Minibinder variants against a Muribaculaceae DUF6562 domain-containing protein

The starting design is a helical minibinder of 80 residues, modelled against a DUF6562 domain-containing protein from Muribaculaceae. The target sequence may represent one domain of that protein.

Target: MTLHLPVSAMIPYEPSGRSVMFDIYATRCVIEGYNSTDGAKAFRHIARLTADAEGNCSQIELNAAEGVYDLLIWCDHTDINQPYRDLHYNTDNLHTVTVMPDDYTGNITSKFASCTSVNNVMLNCARTTTEEAYLNSPLARYRIISTDVEAYARMTELHPDKYPSIEELTVEVHYEFFIISSFNVATYRPNDSATGISYTFHPCPAEGSVITSTVMLGGDMIFASDSDSSVTLTIEIKDKSGQIISRASGLKIAYRQGYETTVTGNFLTLGVAAGGINIDTSWREDIIIHF

Starting design: EREDILRKFFKAFREEYRRFRDSDNDELADDLEENFREIMNAFGFDDDFFDALIEFAKSGDDDDFDEAFEDFLDRPKNRR

Co-folded model of the target and the binder:
């Protein structure tokens, strides 16, 4: 059987408008075949894909016994030096693709993935069967962008012992409640969740290669459905000693499968509320874009 | 298999819900419930049975969740 995978389903979206991920990551496709009649797993095939930006399809040849199969297809990124090994996702069973325990790290590029299922595929030894598969991302993405870089720089100039440079900051991002941790390719729905998840993020340019008037303080790719959902974050901005210099709690971010939510605000200069005073979020702006 | 999956989710929800309620954080407990309902909807668990199961998970004071959960599922109105 030959599968044709459109290139657009395999190329990660890059917020800065350009990606050269082929230097660091391989593109992998994992295919599981199940007997259409009794649902028994029949085979697992892993292929490395080569794709270009011009809309060319990748082709995967696989050989299986004659029969009628339901195919589960998962496409992700792996280490270019270990292209067949799981990197961000445990893919041992495509009914429950799970975020690897160490990959709650706030990654908005290499965690990109796409998947689909193709039912009732007939394999016949008399001829080669050809199928086209159109993959969609099971993920949502968010970014947290601070717009107060210049105001923060002035605080650093006036009090360098209290306000280190942005490059010296560490951001701790805490998911306050449950997040989705697993996805079922067959049903195209999430099927597991976790609590107590947080990540450490280092400020990076929001646009281009240099921090200018804005800075990215966090972001992640998380499993989603086509329904509207939200995550609630606590963001703590810390100096090298772990002293919290700014905190936002109860930051509710809407997300939906195939969309990026960009949250902008004055996160660097919020300060630390004494006695649990809530931060006014009226300065916040959310932009949601399909990716 | 489906019963074991539901047991896992609702046990975790109950533990977190109780943690907030026991520390007098009723607002956080309500926010947790909203989050959990959104996730259950994303899983496709969105009918009246799952509404009843959420209310069961919130209200029980049983020492053995696993036993109480099986008793809830055995009630005639909850058989699926």
């Amino acid at each position: 059987m030959t599968l044709h995978l459109p290139v657009s389903a395999m190329i990660p979206y890059e917020p800065s408008g350009r990606s050269v991920m082929f230097d660091i990551y391989a593109t992998r496709c994992v295919i599981e075949g199940y007997n259409s009649t009794d649902g028994a797993k029949a085979f697992r095939h892993i292929a490395r894909l080569t794709a270009d930006a011009e809309g060319n399809c990748s082709q995967i040849e696989l050989n299986a016994a004659e029969g009628v199969y339901d195919l589960l297809i998962w496409c992700d990124h792996t280490d270019i030096n270990q292209p067949y090994r799981d990197l961000h996702y445990n893919t041992d069973n495509l009914h429950t693709v799970t975020v690897m325990p160490d990959d709650y790290t706030g990654n908005i590029t290499s965690k990109f993935a796409s998947c689909t299922s193709v039912n009732n595929v007939m394999l016949n030894c008399a001829r080669t069967t050809t199928e086209e598969a159109y993959l969609n991302s099971p993920l949502a993405r968010y970014r947290i962008i601070s717009t107060d870089v210049e105001a923060y720089a002035r605080m650093t100039e006036l009090h360098p012992d209290k306000y280190p440079s942005i490059e010296e900051l560490t951001v701790e991002v805490h998911y306050e409640f449950f997040i989705i941790s697993s996805f079922n390719v067959a049903t195209y729905r999430p099927n597991d969740s976790a609590t107590g998840i947080s990540y450490t993020f280092h400020p990076c340019p929001a646009e281009g290669s240099v921090i200018t008037s804005t800075v990215m303080l966090g972001g992640d790719m998380i499993f989603a459905s086509d329904s509207d959902s939200s995550v609630t974050l606590t963001i703590e901005i810390k100096d090298k000693s772990g002293q919290i210099i700014s905190r936002a709690s109860g930051l509710k971010i809407a997300y939906r499968q195939g969309y990026e939510t960009t949250v902008t605000g004055n996160f660097l200069t919020l300060g630390v509320a004494a006695g649990g005073i809530n931060i006014d979020t009226s300065w916040r702006e959310d932009i949601i874009i399909h990716f | 298999e489906r019963e074991d999956i539901l047991r896992k989710f609702f046990k975790a929800f109950r533990e977190e819900y109780r943690r907030f309620r026991d520390s007098d954080n009723d607002e956080l407990a309500d926010d947790l419930e909203e989050n959990f309902r959104e996730i259950m909807n994303a899983f496709g668990f969105d009918d009246d049975f799952f509404d009843a199961l959420i209310e069961f998970a919130k209200s029980g004071d049983d020492d053995d969740f696993d036993e109480a959960f099986e008793d809830f599922l055995d009630r005639p109105k909850n058989r699926r």

All structures and binding effects below are computer predictions, not bench measurements.

The binder rests its first two helices on the target's loops and strands. Binder A12, F20, D31, L32, N35 and F36 gather around the target loop residues F177 and F178. Binder I39 lies on target F178, I179, I180 and S193, and binder F43 covers target P190, N191 and D192. Salt bridges join binder K8 to target D192 and binder E34 to target K252.

Each variant is built on the template, meaning the best design so far. All replacements are in the binder, and all residues numbered above 80 belong to the target.

1. I5N, I39V and F43Q. I5, in helix 1, has no lasting target contact. In helix 2, I39 rests on target F178, I179, I180 and S193, and F43 on P190 to D192. The variant comes out far behind in the prediction, with no reliable placement on the target. A shorter side chain at 39 and a polar one at 43 probably remove much of the nonpolar contact.

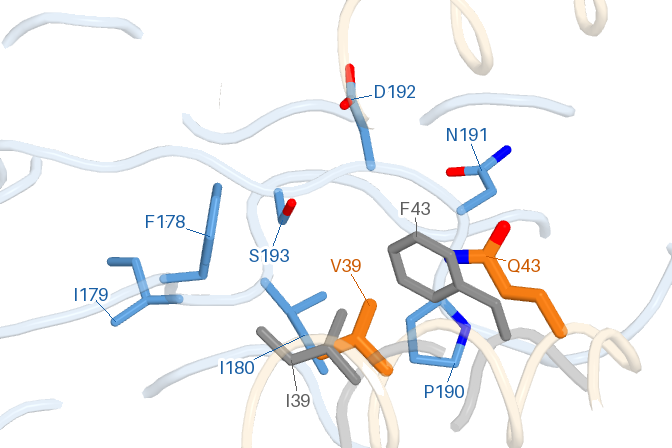
F43Q and I39V overlaid on the template pose near target F178, I180, P190 and D192, with old side chains gray, new ones orange and target residues blue. Here and below, any dashes link polar atoms that lie close in one sampled model; only those that persist from model to model count as bonds in the text.

2. F13L, A42S and F43L. F13, in helix 1, grazes target F178, the backbone of A42 hydrogen bonds to R189, and F43 covers P190 to D192. The set is predicted to be very harmful, and the binding mode becomes uncertain. Leucine keeps 13 and 43 nonpolar, so ring size or shape may matter, although the serine could also be responsible.

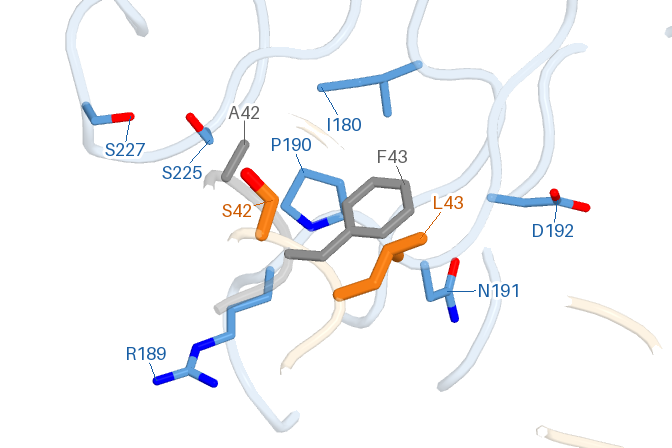
F43L and A42S beside target I180, R189, P190, N191 and D192.

3. F9Y, F13M and N41D. In helix 1, F9 lies against target D192 and F13 brushes F178, while N41 in helix 2 only just reaches R189 and S227. The prediction puts this variant far behind. Y9 stays against D192 and hydrogen bonds to it and to the N191 backbone, D41 bonds to S227, and M13 still only brushes F178. Binder I39, however, loses target I179. The new bonds may not repay the cost of stripping water from polar groups, but the contacts hardly explain so large a drop.

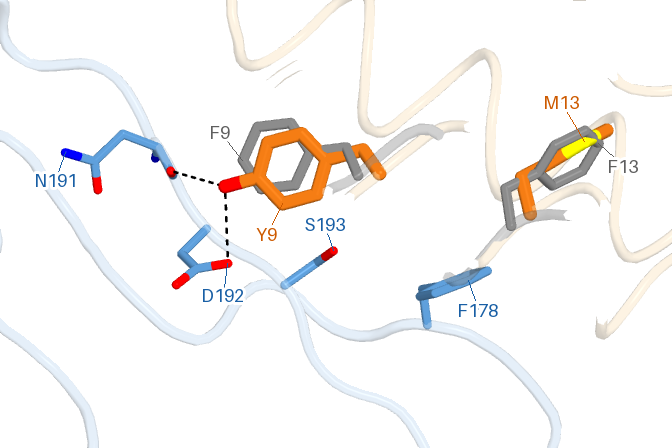
F9Y and F13M with target F178, N191, D192 and S193.

4. E38K, A42Y and F43L, all in helix 2. E38 leans on target S229 and hydrogen bonds to the backbone and side chain of S230. A42 bonds through its backbone to R189, and F43 spans P190 to D192. Together the replacements are predicted to be strongly harmful. No dependable pose emerges. Lysine cannot accept hydrogen bonds as glutamate does, and tyrosine may be too bulky for position 42.

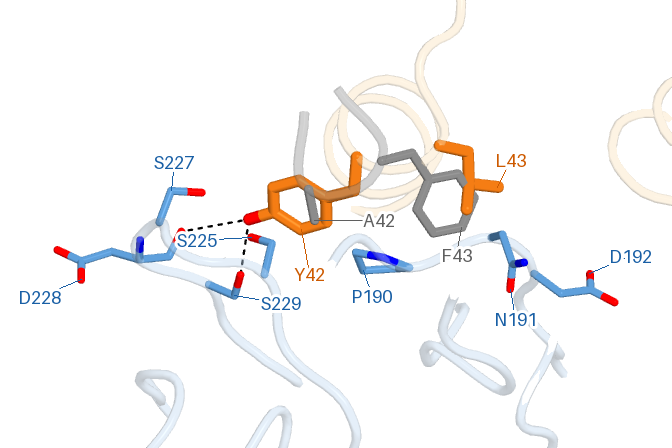
A42Y and F43L near target P190, N191, D192, S225 and S227.

5. F9N, I39Y and A42T. F9 touches target D192, I39 sits on F178 to I180 and S193, and A42 has its backbone bond to R189. This variant comes out behind in the prediction. N9 hydrogen bonds to D192 and S193. Y39 remains on F178 to I180 and bonds to Y255 and the backbones of F178 and S230, while T42 meets P190 in place of R189. Binder K8 and F43 gain contacts with S193, but N35 stops packing against F178 and E38 loses its bond to the S230 side chain. The larger residues may shift helix 2 enough to offset the new bonds.

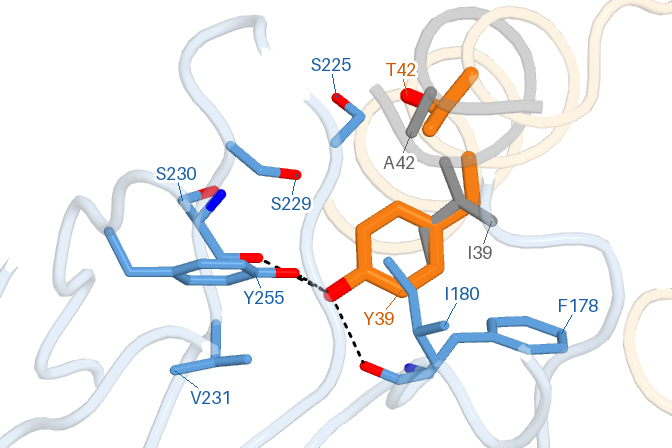
I39Y and A42T among target F178, I180, S229, S230 and Y255.

6. K8R, I39V and F43K. K8, in helix 1, pairs with target D192, I39 contacts F178 to I180 and S193, and F43 lies along P190 to D192. The predicted harm is large, and the binder has no well-defined position. Extra positive charge near D192 apparently cannot make up for reduced nonpolar surface at 39 and 43.

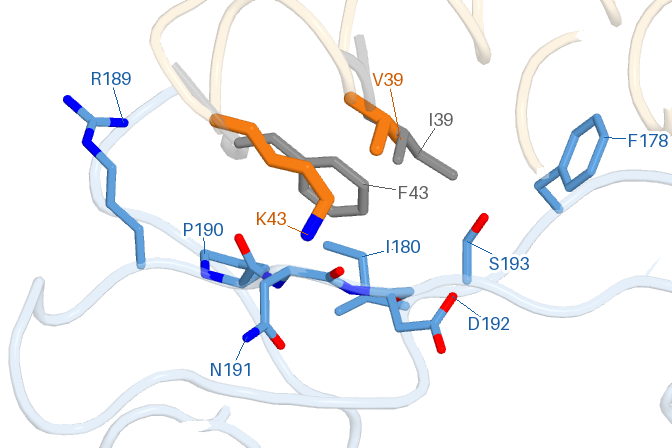
F43K and I39V overlaid on the template pose, with target F178, I180 and R189 to S193.

7. F9S, N35V and G44E. F9 meets target D192. N35, in helix 2, nestles against F177 and F178 and hydrogen bonds to the F178 backbone, and the loop residue G44 skims R189. In the prediction the variant falls far behind, without a trustworthy pose. Valine has no amide to bond with the target backbone, which is one plausible cause. Shrinking residue 9 or losing a flexible glycine could also contribute.

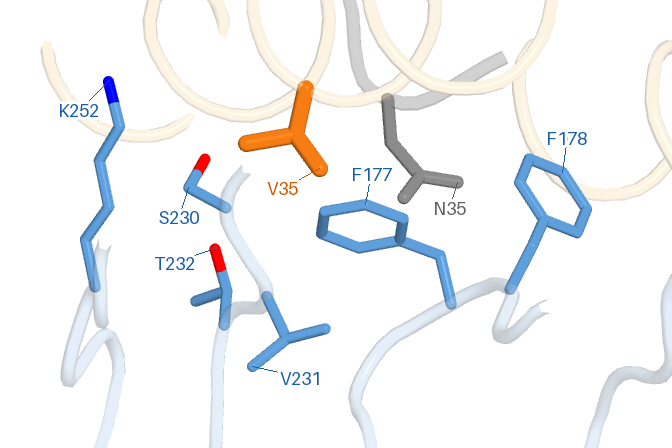
N35V beside target F177, F178, S230 and K252.

8. F13H, F20W and F43R. In helix 1, F13 lightly contacts target F178 and F20 rests on F177, while F43 covers P190 to D192. This combination is predicted to be very harmful. The complex is too uncertain for contacts to be read. Polar residues at 13 and 43 and a larger ring at 20 may disturb both the interface and the packing between the binder's helices.

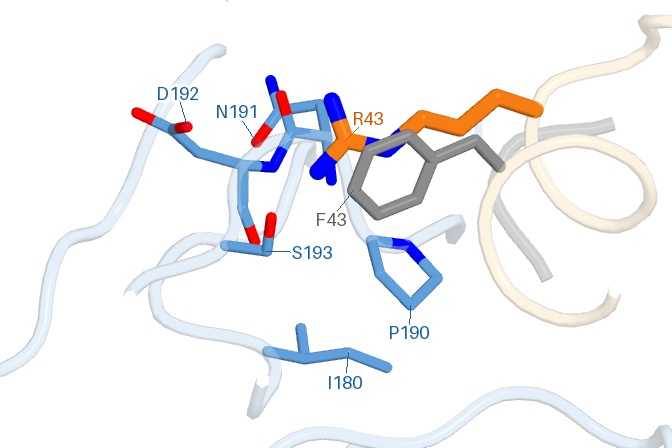
F43R overlaid on the template pose, near target I180 and P190 to S193.

9. E34R, F36W and E38D, all in helix 2. E34 forms a salt bridge with target K252, F36 touches F178, and E38 engages S229 and S230. The variant comes out far behind in the prediction, leaving the starting design as the template. There is no credible pose to inspect. Arginine would face a like charge at K252, aspartate may be too short to reach S230, and tryptophan may crowd its neighbours.

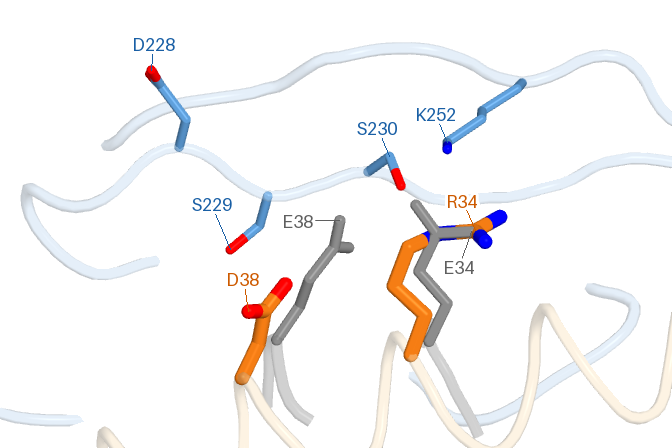
E38D and E34R overlaid on the template pose, with target D228, S229, S230 and K252.

10. F9M, E38Q and P76Y. F9 lies against target D192, E38 contacts S229 and hydrogen bonds to S230, and P76, in helix 4, has no persistent target contact. The variant comes out ahead in the prediction and becomes the template, carrying all three replacements forward. M9 now rests on S193, Q38 keeps the glutamate's contacts, and Y76 likewise finds no steady partner. Glutamine may help by preserving the hydrogen bonds without a negative charge near target D228, and flexible methionine may fit better than a ring. The individual contributions cannot be separated.

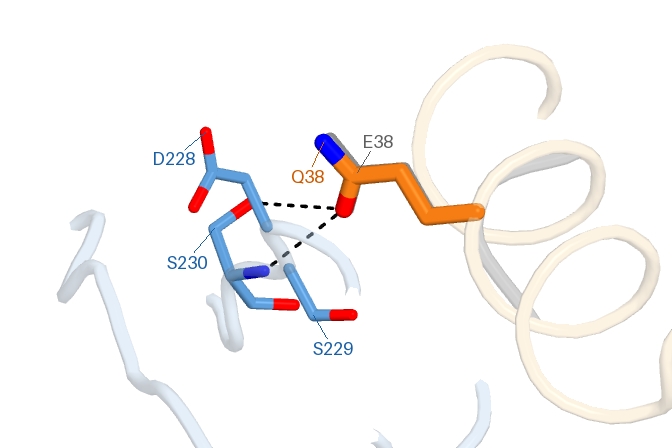
E38Q beside target D228, S229 and S230.

11. D31L, L32Y and N35D, all in helix 2. D31 touches target F177, L32 and N35 touch both F177 and F178, and N35 also bonds to the F178 backbone. These changes are predicted to be severely harmful, and no convincing placement remains. If N35 donates its hydrogen bond to a backbone carbonyl, aspartate cannot stand in for it. Tyrosine may also overfill the space beside the two target rings.

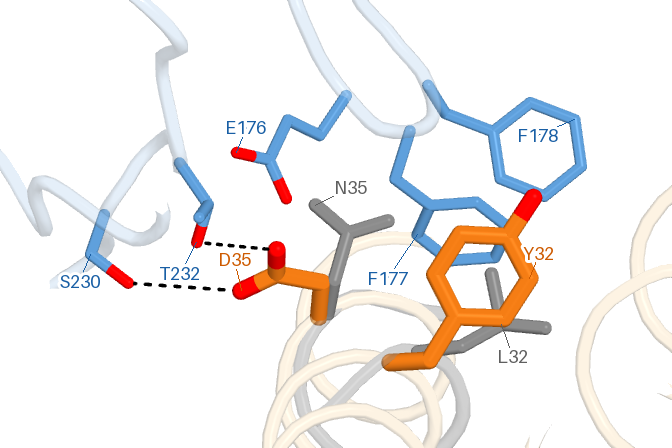
N35D and L32Y with target E176, F177, F178 and S230.

12. M9E, F36W and F43L. M9 rests on target S193, F36 on F178, and F43 on P190 to D192. The prediction leaves this variant far behind the template. E9 contacts and hydrogen bonds to S193 but sits close to the negative D192. W36 and L43 keep their predecessors' partners, while binder Q38 loses S229 and A42 loses its bond to R189. Charge repulsion and a slightly displaced helix 2 are plausible causes.

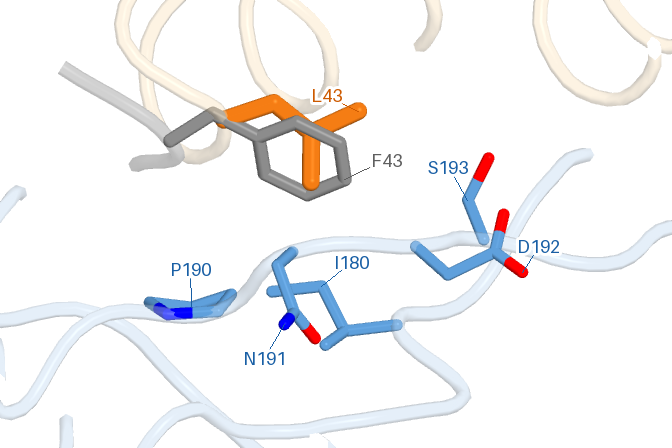
F43L near target I180, P190, N191, D192 and S193.

13. A12D, E16M and L28R. In helix 1, A12 touches target F178 and E16 has no stable target partner. L28, in helix 2, lies against I277. The set is predicted to be helpful, and all three replacements enter the template. D12 stays on F178, M16 reaches F177, and R28 lies along F177 while forming a salt bridge with E176. Elsewhere, binder R2 now contacts N191 and bonds to its backbone, and D31 pairs with K252. Fuller enclosure of F177 and complementary charges around it probably account for the gain, though no replacement is tested alone.

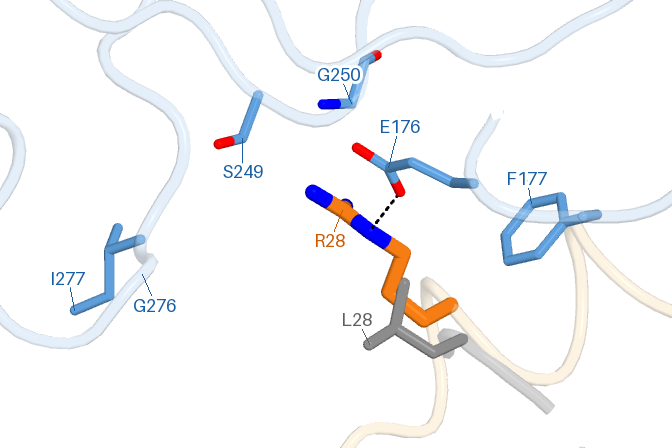
L28R with target E176, F177, S249, G250 and I277.

14. M9F, Q38I and A42R. M9 contacts target S193, Q38 leans on S229 and hydrogen bonds to S230, and A42 touches P190 and bonds through its backbone to R189. The variant comes out far behind in the prediction, so the template is kept. Its pose is unreliable. Isoleucine cannot make glutamine's hydrogen bonds, and arginine at 42 may be both too large and repelled by R189.

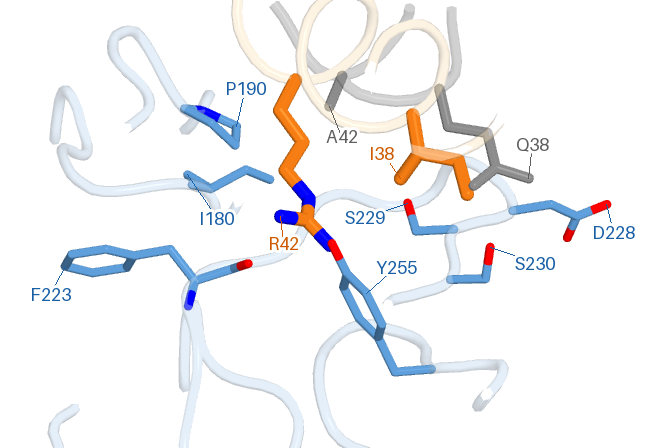
A42R and Q38I overlaid on the template pose, near target I180, P190, S229, S230 and Y255.

The best design is variant 13, which carries F9M, A12D, E16M, L28R, E38Q and P76Y. It comes out far ahead of the starting design in the prediction, and its interface is modelled with confidence.

Final design: EREDILRKMFKDFREMYRRFRDSDNDERADDLEENFRQIMNAFGFDDDFFDALIEFAKSGDDDDFDEAFEDFLDRYKNRR

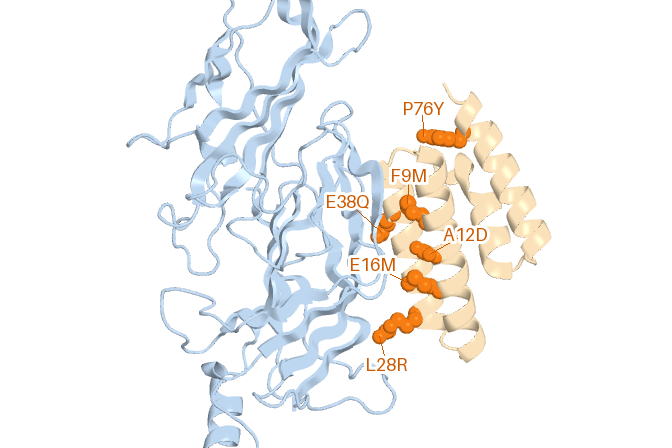
The final complex, with the target pale blue, the binder pale orange and the side chains that differ from the start as orange spheres.

The predictions favor a binder that encloses target F177 and F178 with nonpolar side chains, here F13, M16, F20, L32 and F36, and continues across the neighbouring strands with I39 and F43. They favor neutral amides at binder positions 35 and 38, which hydrogen bond to target F178 and S230, along with methionine at 9 and a small alanine at 42. At the rim they favor opposite charges, with binder R28 facing target E176, and binder D31 and E34 facing target K252.

Every variant that replaces N35, F36, I39, A42 or F43 falls behind in the prediction, as does every one with a polar residue at 9. Since replacements always come in groups, these are patterns and not isolated effects. The predictions also argue against placing like charges near target D192 or K252, and against trading existing packing for extra hydrogen bonds.